The target is the sulfur carrier protein TusA, from Gammaproteobacteria.

Target sequence: MCKRADVVVDAKGLRCPEPLMLIRNKMLDMSAGQVIKVVATDPSTSWDFPNFCRFLNHELICQEQDEQEYRYWIRKGG

Starting nanobody, numbered sequentially along the chain: QVQLVESGGGLVQAGGSLRLSCAASGYIDSAYLIGWFRQAPGKEREGVAAMFIRMDFLLYADSVKGRFTISRDKGKNTVYLQMDSLKPEDTATYYCAADQGESPNKVTYQWGQGTQVTVSS

Predicted starting complex, target first:
């Protein structure tokens, strides 16, 4: 479920707005239906990524969080 | 709490231009995101252009990139959408929307009432 990704992006150590800029740019080259996994450490991503997905009609399929990092799986909408 | 009022919609021929305005009655500088959505009949409401206020970041839908420009009047609570090279597929009700960013993992928009844009061929 949350394990499948077509593209993986390492955004650890990056701070707002860099993780959002990175995934936005990466997703320009993706096709609708493809899944990007993003690993981040900035807590701001828990505001940024849901808003990004809602705005562009992407699907935030899954997210995980532990003491070290935040992980997001986003399916590109059409 | 912010109230949003859109204006500037109308009928325009393909290739033409319109400028939409969104007047806000509250503090826009404290919002997390303000921007424009649109909805055509039978379709889902979709984002068009947004300004992420706190990170000074602009985001455009692919379908309008290069044709539409979101901007903001310095010193006023007004956000604009300049729409150039309009196409019939841009026909929709355009809504101003704001998210105050109160909670993580939660997107809550305050919406304006909408303004109609009709692009004729």
């Amino acid at each position: 479920m949350c394990k499948r990704a077509d593209v993986v992006v390492d955004a650890k150590g990056l701070r707002c707005p860099e993780p959002l800029m990175l995934i936005r740019n990466k997703m320009l080259d993706m096709s609708a239906g493809q899944v990007i996994k993003v690993v981040a450490t900035d807590p701001s991503t828990s505001w940024d990524f849901p808003n990004f997905c809602r705005f562009l009609n992407h699907e935030l399929i899954c997210q995980e969080q532990d003491e070290q990092e935040y992980r997001y799986w986003i399916r590109k909408g059409g | 709490q912010v109230q949003l009022v859109e204006s500037g919609g109308g009928l325009v021929q393909a290739g033409g231009s319109l400028r939409l305005s969104c007047a806000a009655s509250g503090y826009i500088d404290s919002a997390y995101l303000i921007g424009w959505f649109r909805q055509a009949p039978g379709k889902e409401r979709e984002g068009v252009a947004a300004m992420f206020i706190r990170m000074d970041f602009l985001l455009y839908a692919d379908s309008v990139k290069g044709r539409f420009t979101i901007s903001r009047d310095k010193g006023k609570n007004t956000v604009y959408l300049q729409m150039d090279s309009l196409k019939p597929e841009d026909t929709a009700t355009y809504y101003c929307a704001a998210d105050q960013g109160e909670s993580p993992n939660k997107v809550t928009y305050q919406w304006g009432q909408g303004t109609q844009v009709t692009v004729s061929s």

Nothing here is measured in a lab: every structure and every outcome comes from a computed prediction.

We begin with Asp99Ser/Tyr109Ser in the binder's CDR3, where Asp99 hydrogen-bonds to target Asn51 and Tyr109 lies against target Arg54. In simulations of the complex, this variant binds less favorably than the starting design, our incumbent. Ser99 keeps the hydrogen bond, but Ser109 hardly reaches Arg54, and the loop loses backbone hydrogen bonds to target Ser46 and Trp47. Removing the ring may loosen the loop as a whole.

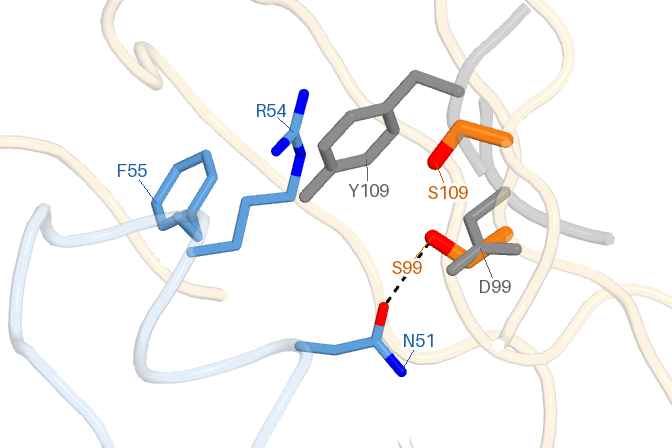
Tyr109Ser and Asp99Ser near target Asn51, Arg54 and Phe55, with old side chains gray, new ones orange and target residues blue. In every panel, a dashed line is a polar contact in that particular model; a bond that most other predictions lack is treated as absent in the text.

Next comes Met55Ser/Lys106Thr. Met55, in CDR2, touches target Cys16, Pro17 and Leu20, while Lys106 in CDR3 has no lasting contact. With these substitutions, the complex is predicted to form about as readily, so the incumbent stays. Ser55 touches only Pro17, and Thr106 remains uninvolved. The methionine's extra reach seems dispensable.

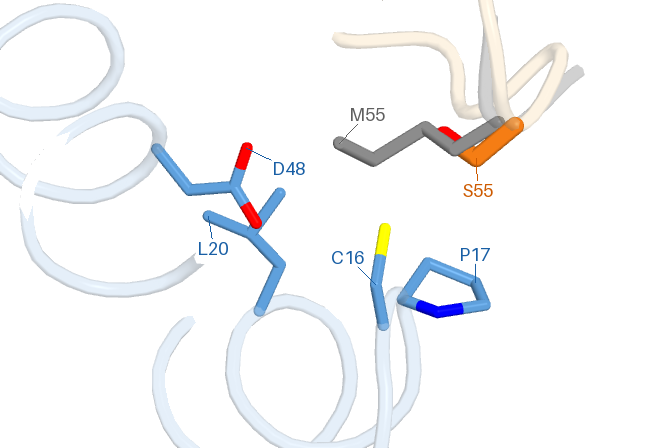
Met55Ser beside target Cys16, Pro17, Leu20 and Asp48.

In Phe57Tyr/Gly101Arg, the CDR2 phenylalanine being replaced rests on target Leu20, Met21 and Arg24, and the CDR3 glycine makes a backbone hydrogen bond to target Trp47. This form is predicted to perform worse than the incumbent. Tyr57 trades Arg24 for Pro17, and Arg101 leans on Trp47, but binder positions 101 and 103 lose their backbone bonds to it. Perhaps the loop needs glycine's flexibility, or the hydroxyl suits the greasy patch poorly.

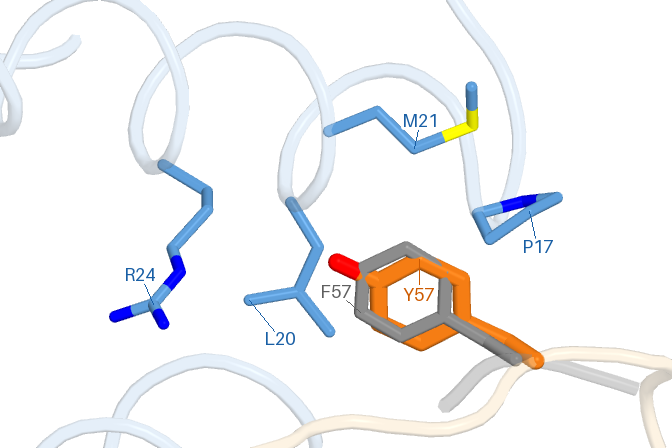
Phe57Tyr with target Pro17, Leu20, Met21 and Arg24.

Now consider Tyr32Asn/Tyr109Arg. Tyr32, in CDR1, touches target Trp47, Asp48 and Asn51 and hydrogen-bonds to Asp48; Tyr109 meets target Arg54. The pair likely makes a looser binder than the incumbent, by prediction. Asn32 retains only Trp47, and Arg109 brings its positive charge close to Arg54. Binder Asp99 switches from Asn51 to a salt bridge with Arg54, but repulsion between the arginines plausibly costs more.

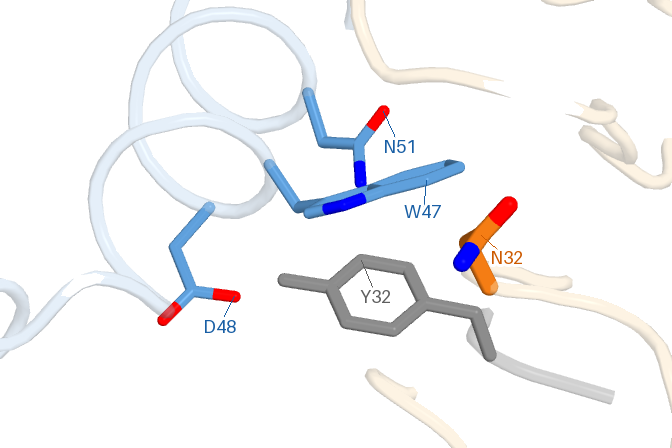
Tyr32Asn among target Trp47, Asp48 and Asn51.

Ser103Ile/Tyr109Trp changes a CDR3 serine whose backbone bonds to target Trp47, along with the tyrosine on target Arg54. The simulated variant binds far less favorably than the incumbent. No reliable binding arrangement emerges, so contacts cannot explain the result; either bulkier side chain might crowd the loop.

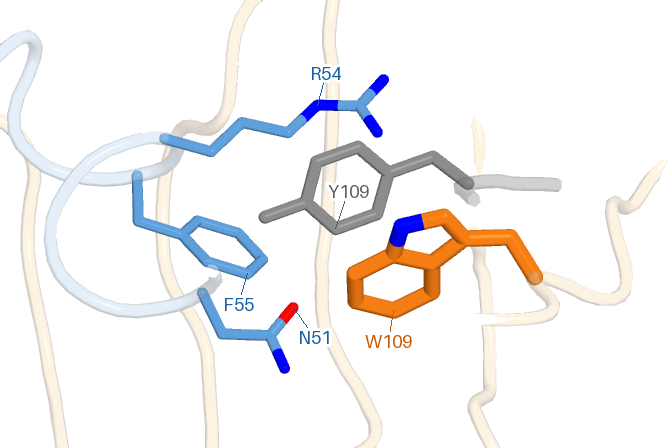
Tyr109Trp near target Asn51, Arg54 and Phe55.

Gly101Arg/Tyr109Thr again alters the binder's links to target Trp47 and Arg54, respectively. We expect this complex to form far less readily than the incumbent's. The model cannot place the binder with confidence. Since Gly101Arg had a milder outcome with another partner, the loss of the ring at 109 may add to the damage.

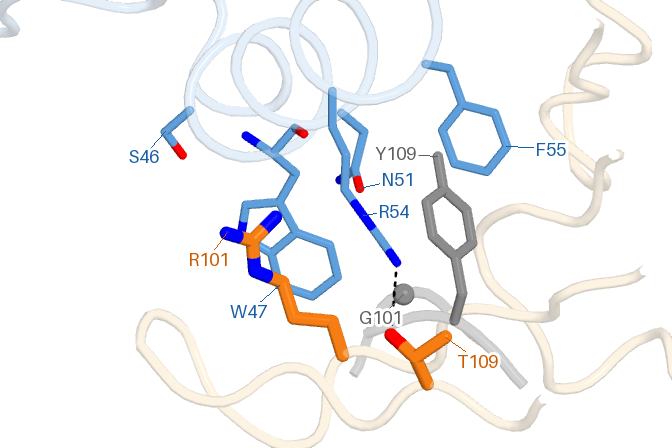
Gly101Arg and Tyr109Thr with target Ser46, Trp47, Asn51, Arg54 and Phe55.

Staying in CDR3, we have Glu102Asp/Pro104Ile. Glu102 only grazes target Trp47, whereas Pro104 nestles against Ser46 and Trp47. Against the target, this form is computed to perform much worse than the incumbent. Its position is too uncertain to read contacts from. Proline restricts the backbone, so replacing it could cost the loop its shape.

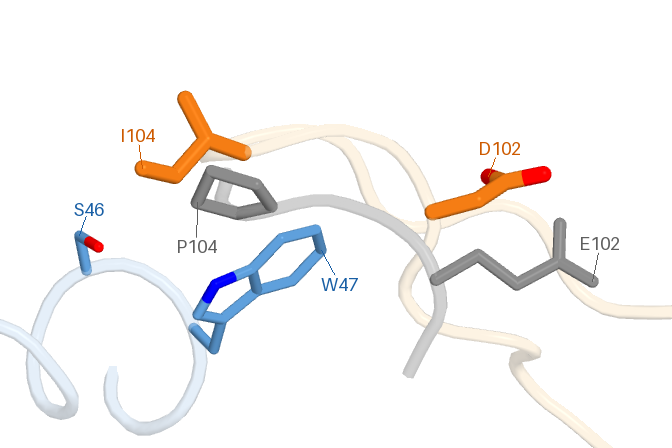
Pro104Ile and Glu102Asp next to target Ser46 and Trp47.

Phe57Asp/Tyr109Ala replaces the binder's ring on target Leu20, Met21 and Arg24 and its ring on target Arg54. The prediction is a much looser binder than the incumbent, with no dependable pose. A carboxylate would presumably be unwelcome against leucine and methionine, and alanine offers the arginine little surface.

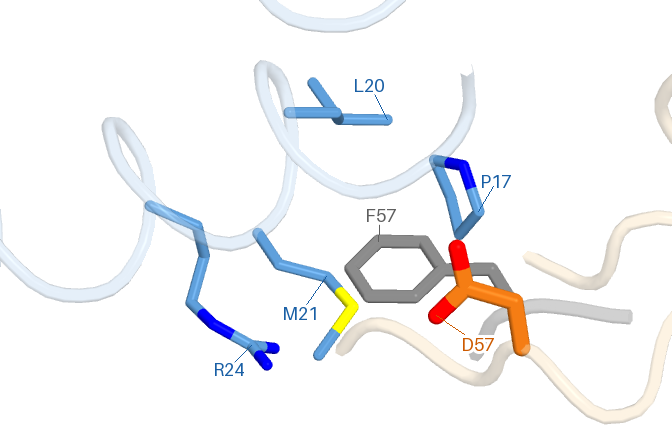
Phe57Asp, with the variant laid onto the earlier design's pose, near target Pro17, Leu20, Met21 and Arg24.

The following design is Leu33Tyr/Tyr109Asn. Leu33, in CDR1, just brushes target Asn51, and Tyr109 covers part of target Arg54. In simulation, it binds far less favorably than the incumbent. Again the placement is unresolved. Asparagine lacks the broad face that can lie along an arginine, although the added bulk at 33 could matter too.

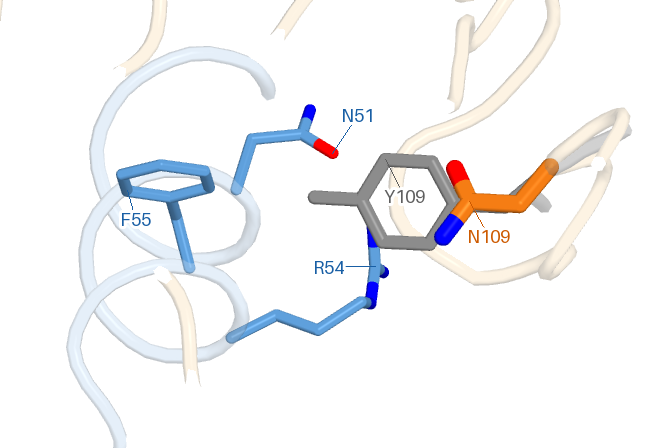
Tyr109Asn beside target Asn51, Arg54 and Phe55.

Pro104Ala/Tyr109Val changes the CDR3 residues resting on target Ser46 and Trp47 and on target Arg54. If the binder takes these substitutions, the complex is expected to form much less readily. There is no trustworthy structure to inspect, but hydrophobic character alone apparently cannot replace both proline's rigidity and tyrosine's ring.

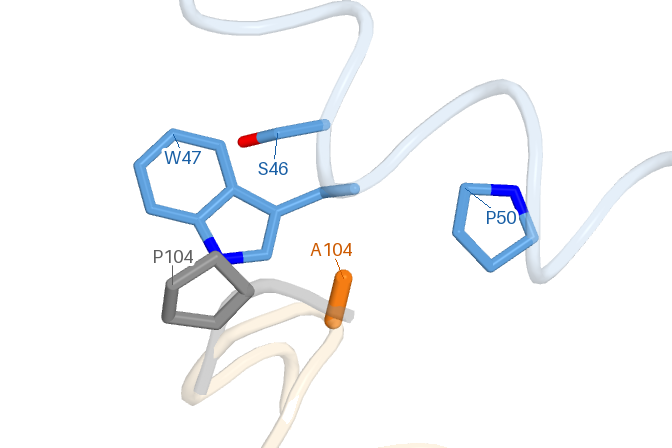
Pro104Ala with target Ser46, Trp47 and Pro50.

We turn to Tyr32His/Thr108Asp. Tyr32 engages target Trp47, Asp48 and Asn51, while Thr108 in CDR3 has no persistent partner. This form is predicted to perform better than the incumbent, and takes its place. His32 touches only Trp47, and Asp108 makes no steady contact. Binder Phe52, Asp99 and Asn105 gain packing on target Asp48, Asn51 and Gln63, respectively, while the backbone bonds from 101 and 103 to Trp47 disappear.

These contacts do not clearly explain the gain, and neither substitution can claim it alone. They do suggest that the bonds to Asp48 and Trp47 are expendable, and so probably do not account for the earlier setbacks by themselves.

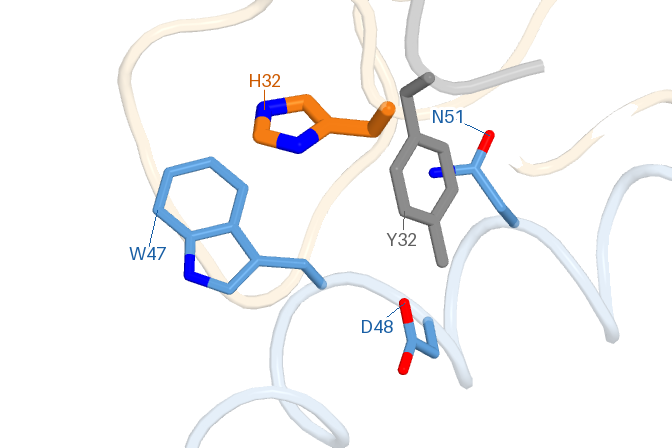
Tyr32His near target Trp47, Asp48 and Asn51.

On this new background comes Phe52Ser/Tyr109Ala. The binder's Phe52, in CDR2, spans target Leu20, Asp48 and Asn51, and Tyr109 now hydrogen-bonds to Asn51 as well as touching Arg54. The modelled result is a far looser binder than the incumbent, with no settled placement. Removing both rings probably strips away too much contact surface.

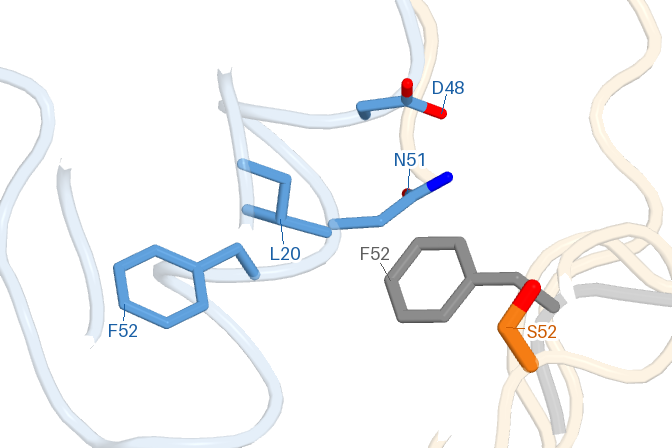
Phe52Ser among target Leu20, Asp48, Asn51 and Phe52.

Pro104Met/Tyr109Leu replaces the proline on target Ser46 and Trp47 and the tyrosine on target Asn51 and Arg54. In simulations, the variant binds far less favorably than the incumbent. Met104 keeps only Trp47, and Leu109 keeps Arg54 but has no hydroxyl for Asn51. Backbone bonds from binder Asn105 to target Ser46 and from binder Gly47 to target Phe55 also vanish, which suggests the fit is disturbed well beyond the substituted sites.

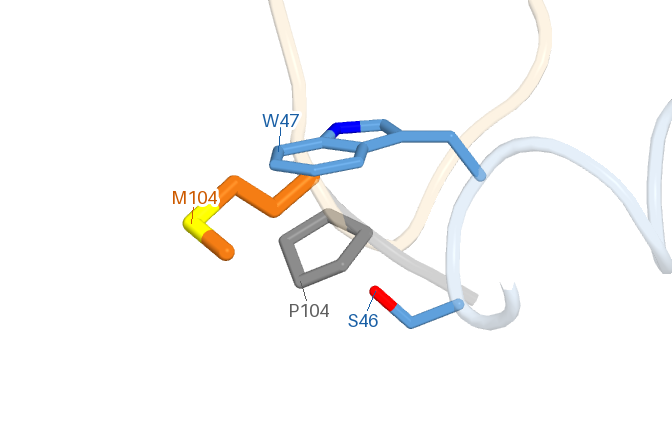
Pro104Met beside target Ser46 and Trp47.

Next is Leu33Tyr/Val107Ala. Leu33 now sits against target Asn51, and Val107 in CDR3 fits among target Pro50, Asn51 and Arg54. With this pair, the complex is predicted to form far less readily. Tyr33 still meets Asn51, but Ala107 scarcely reaches even Arg54, and CDR2 loses some packing. Alanine likely leaves a gap on the target helix, while the larger tyrosine may displace its neighbors.

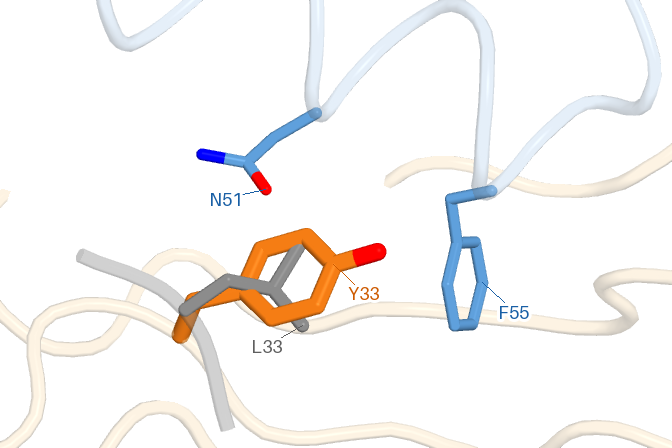
Leu33Tyr with target Asn51 and Phe55.

Now take Met55Ser/Asn105Tyr. In the incumbent, Met55 touches target Cys16, Pro17 and Asp48; Asn105, in CDR3, pairs backbone to backbone with target Ser46 and touches Gln63. This form is computed to perform better and becomes the incumbent. Ser55 keeps only Pro17. Tyr105 preserves the backbone bond, packs against Ser46, Gln63 and Tyr72, and hydrogen-bonds to Gln65, extending the interface across the target's strands. Because Met55Ser appeared earlier in a neutral pair, the tyrosine is the likelier contributor, though it is not tested alone.

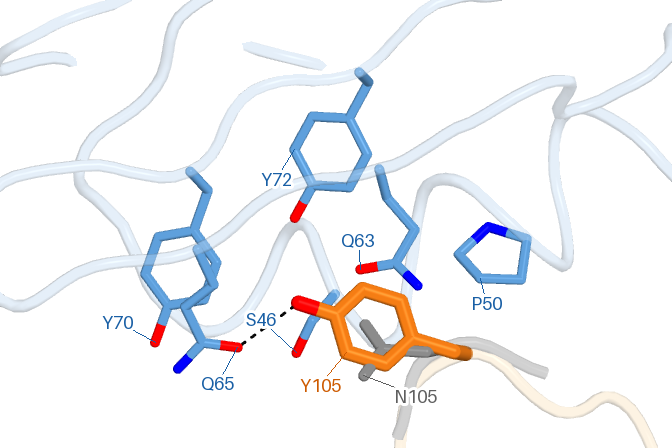
Asn105Tyr with target Ser46, Pro50, Gln63, Gln65, Tyr70 and Tyr72.

Ser55Tyr/Phe57Lys returns us to CDR2, where Ser55 touches target Pro17 and Phe57 now covers Pro17, Leu20 and Met21. The prediction makes this a looser binder than the incumbent. Tyr55 adds contacts with Cys16 and Asp48, including a hydrogen bond to the latter, but Lys57 keeps only Met21. Uncovering the hydrophobic patch and putting a charge beside it probably outweighs those additions.

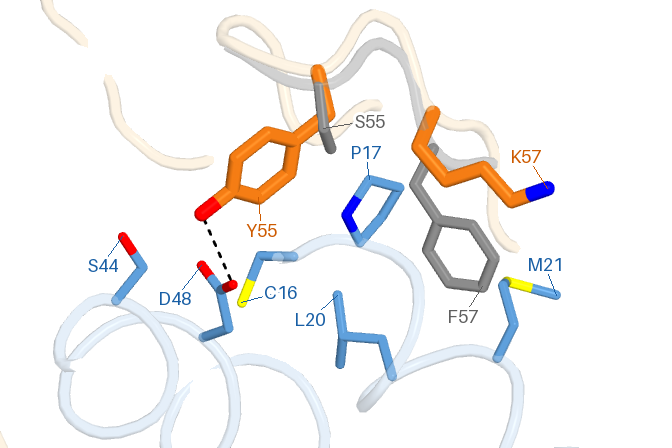
Ser55Tyr and Phe57Lys near target Cys16, Pro17, Leu20, Met21, Ser44 and Asp48.

Then we have Ala50Tyr/Tyr105Asn. Ala50, in CDR2, lies against target Phe55, and Tyr105 engages target Ser46, Gln63, Gln65 and Tyr72. The simulated variant binds far less favorably than the incumbent. Asn105 holds the backbone bond and Gln63 but gives up Gln65 and Tyr72. Tyr50 still touches Phe55, yet binder Leu59 loses target Phe52 and Leu56. Crowding at 50 may compound the lost reach at 105.

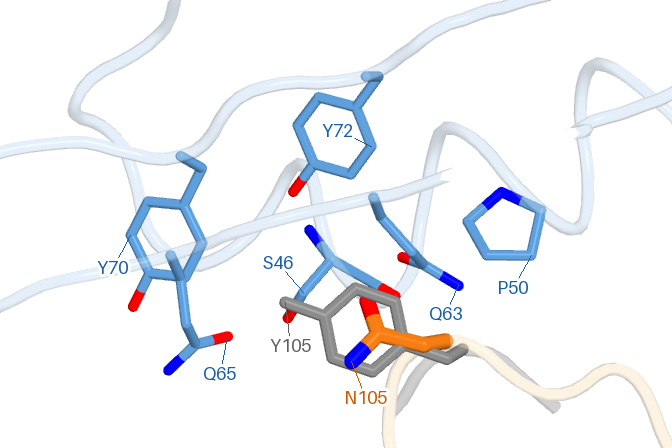
Tyr105Asn with target Ser46, Pro50, Gln63, Gln65, Tyr70 and Tyr72.

The best design overall therefore carries Tyr32His/Met55Ser/Asn105Tyr/Thr108Asp. It is predicted to bind far better than the start, with moderate confidence in the modelled interface.

Final sequence: QVQLVESGGGLVQAGGSLRLSCAASGYIDSAHLIGWFRQAPGKEREGVAAMFIRSDFLLYADSVKGRFTISRDKGKNTVYLQMDSLKPEDTATYYCAADQGESPYKVDYQWGQGTQVTVSS

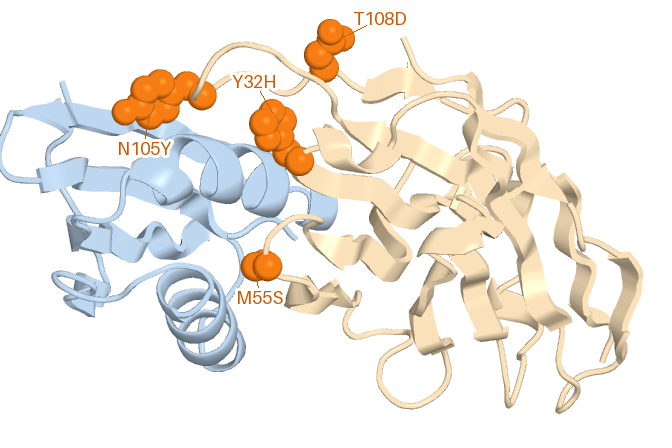
The whole final complex, with the target pale blue, the binder pale orange and side chains that differ from the start as orange spheres.

So what does TusA want from a binder? Since substitutions come in pairs, each preference is an inference. Along the target helix from Ser46 to Leu56, the predictions favor a rigid proline at binder position 104 against Trp47, valine's bulk at 107, and a tyrosine at 109 that lies on Arg54 and hydrogen-bonds to Asn51, as binder Asp99 also does. Every design that replaces Tyr109 fares worse. At 105, they favor a tyrosine that keeps the backbone bond to Ser46 while reaching Gln63, Gln65 and Tyr72.

In CDR2, they favor phenylalanines at 52 and 57 over the hydrophobic surface around target Leu20. Target Phe55 is held by binder Phe37, Gly47, a small Ala50 and Leu59, and target Arg24 by Leu59, Tyr60 and a salt bridge from Asp62, though of these only position 50 is varied. Histidine suits 32, and serine suffices at 55.

The predictions argue against a charge at 57, a positive charge facing Arg54, arginine at 101, isoleucine at 103 and added bulk at 33 or 50. Above all, they favor keeping the rings and the proline that cover the target's helices, and extending from there onto its strands.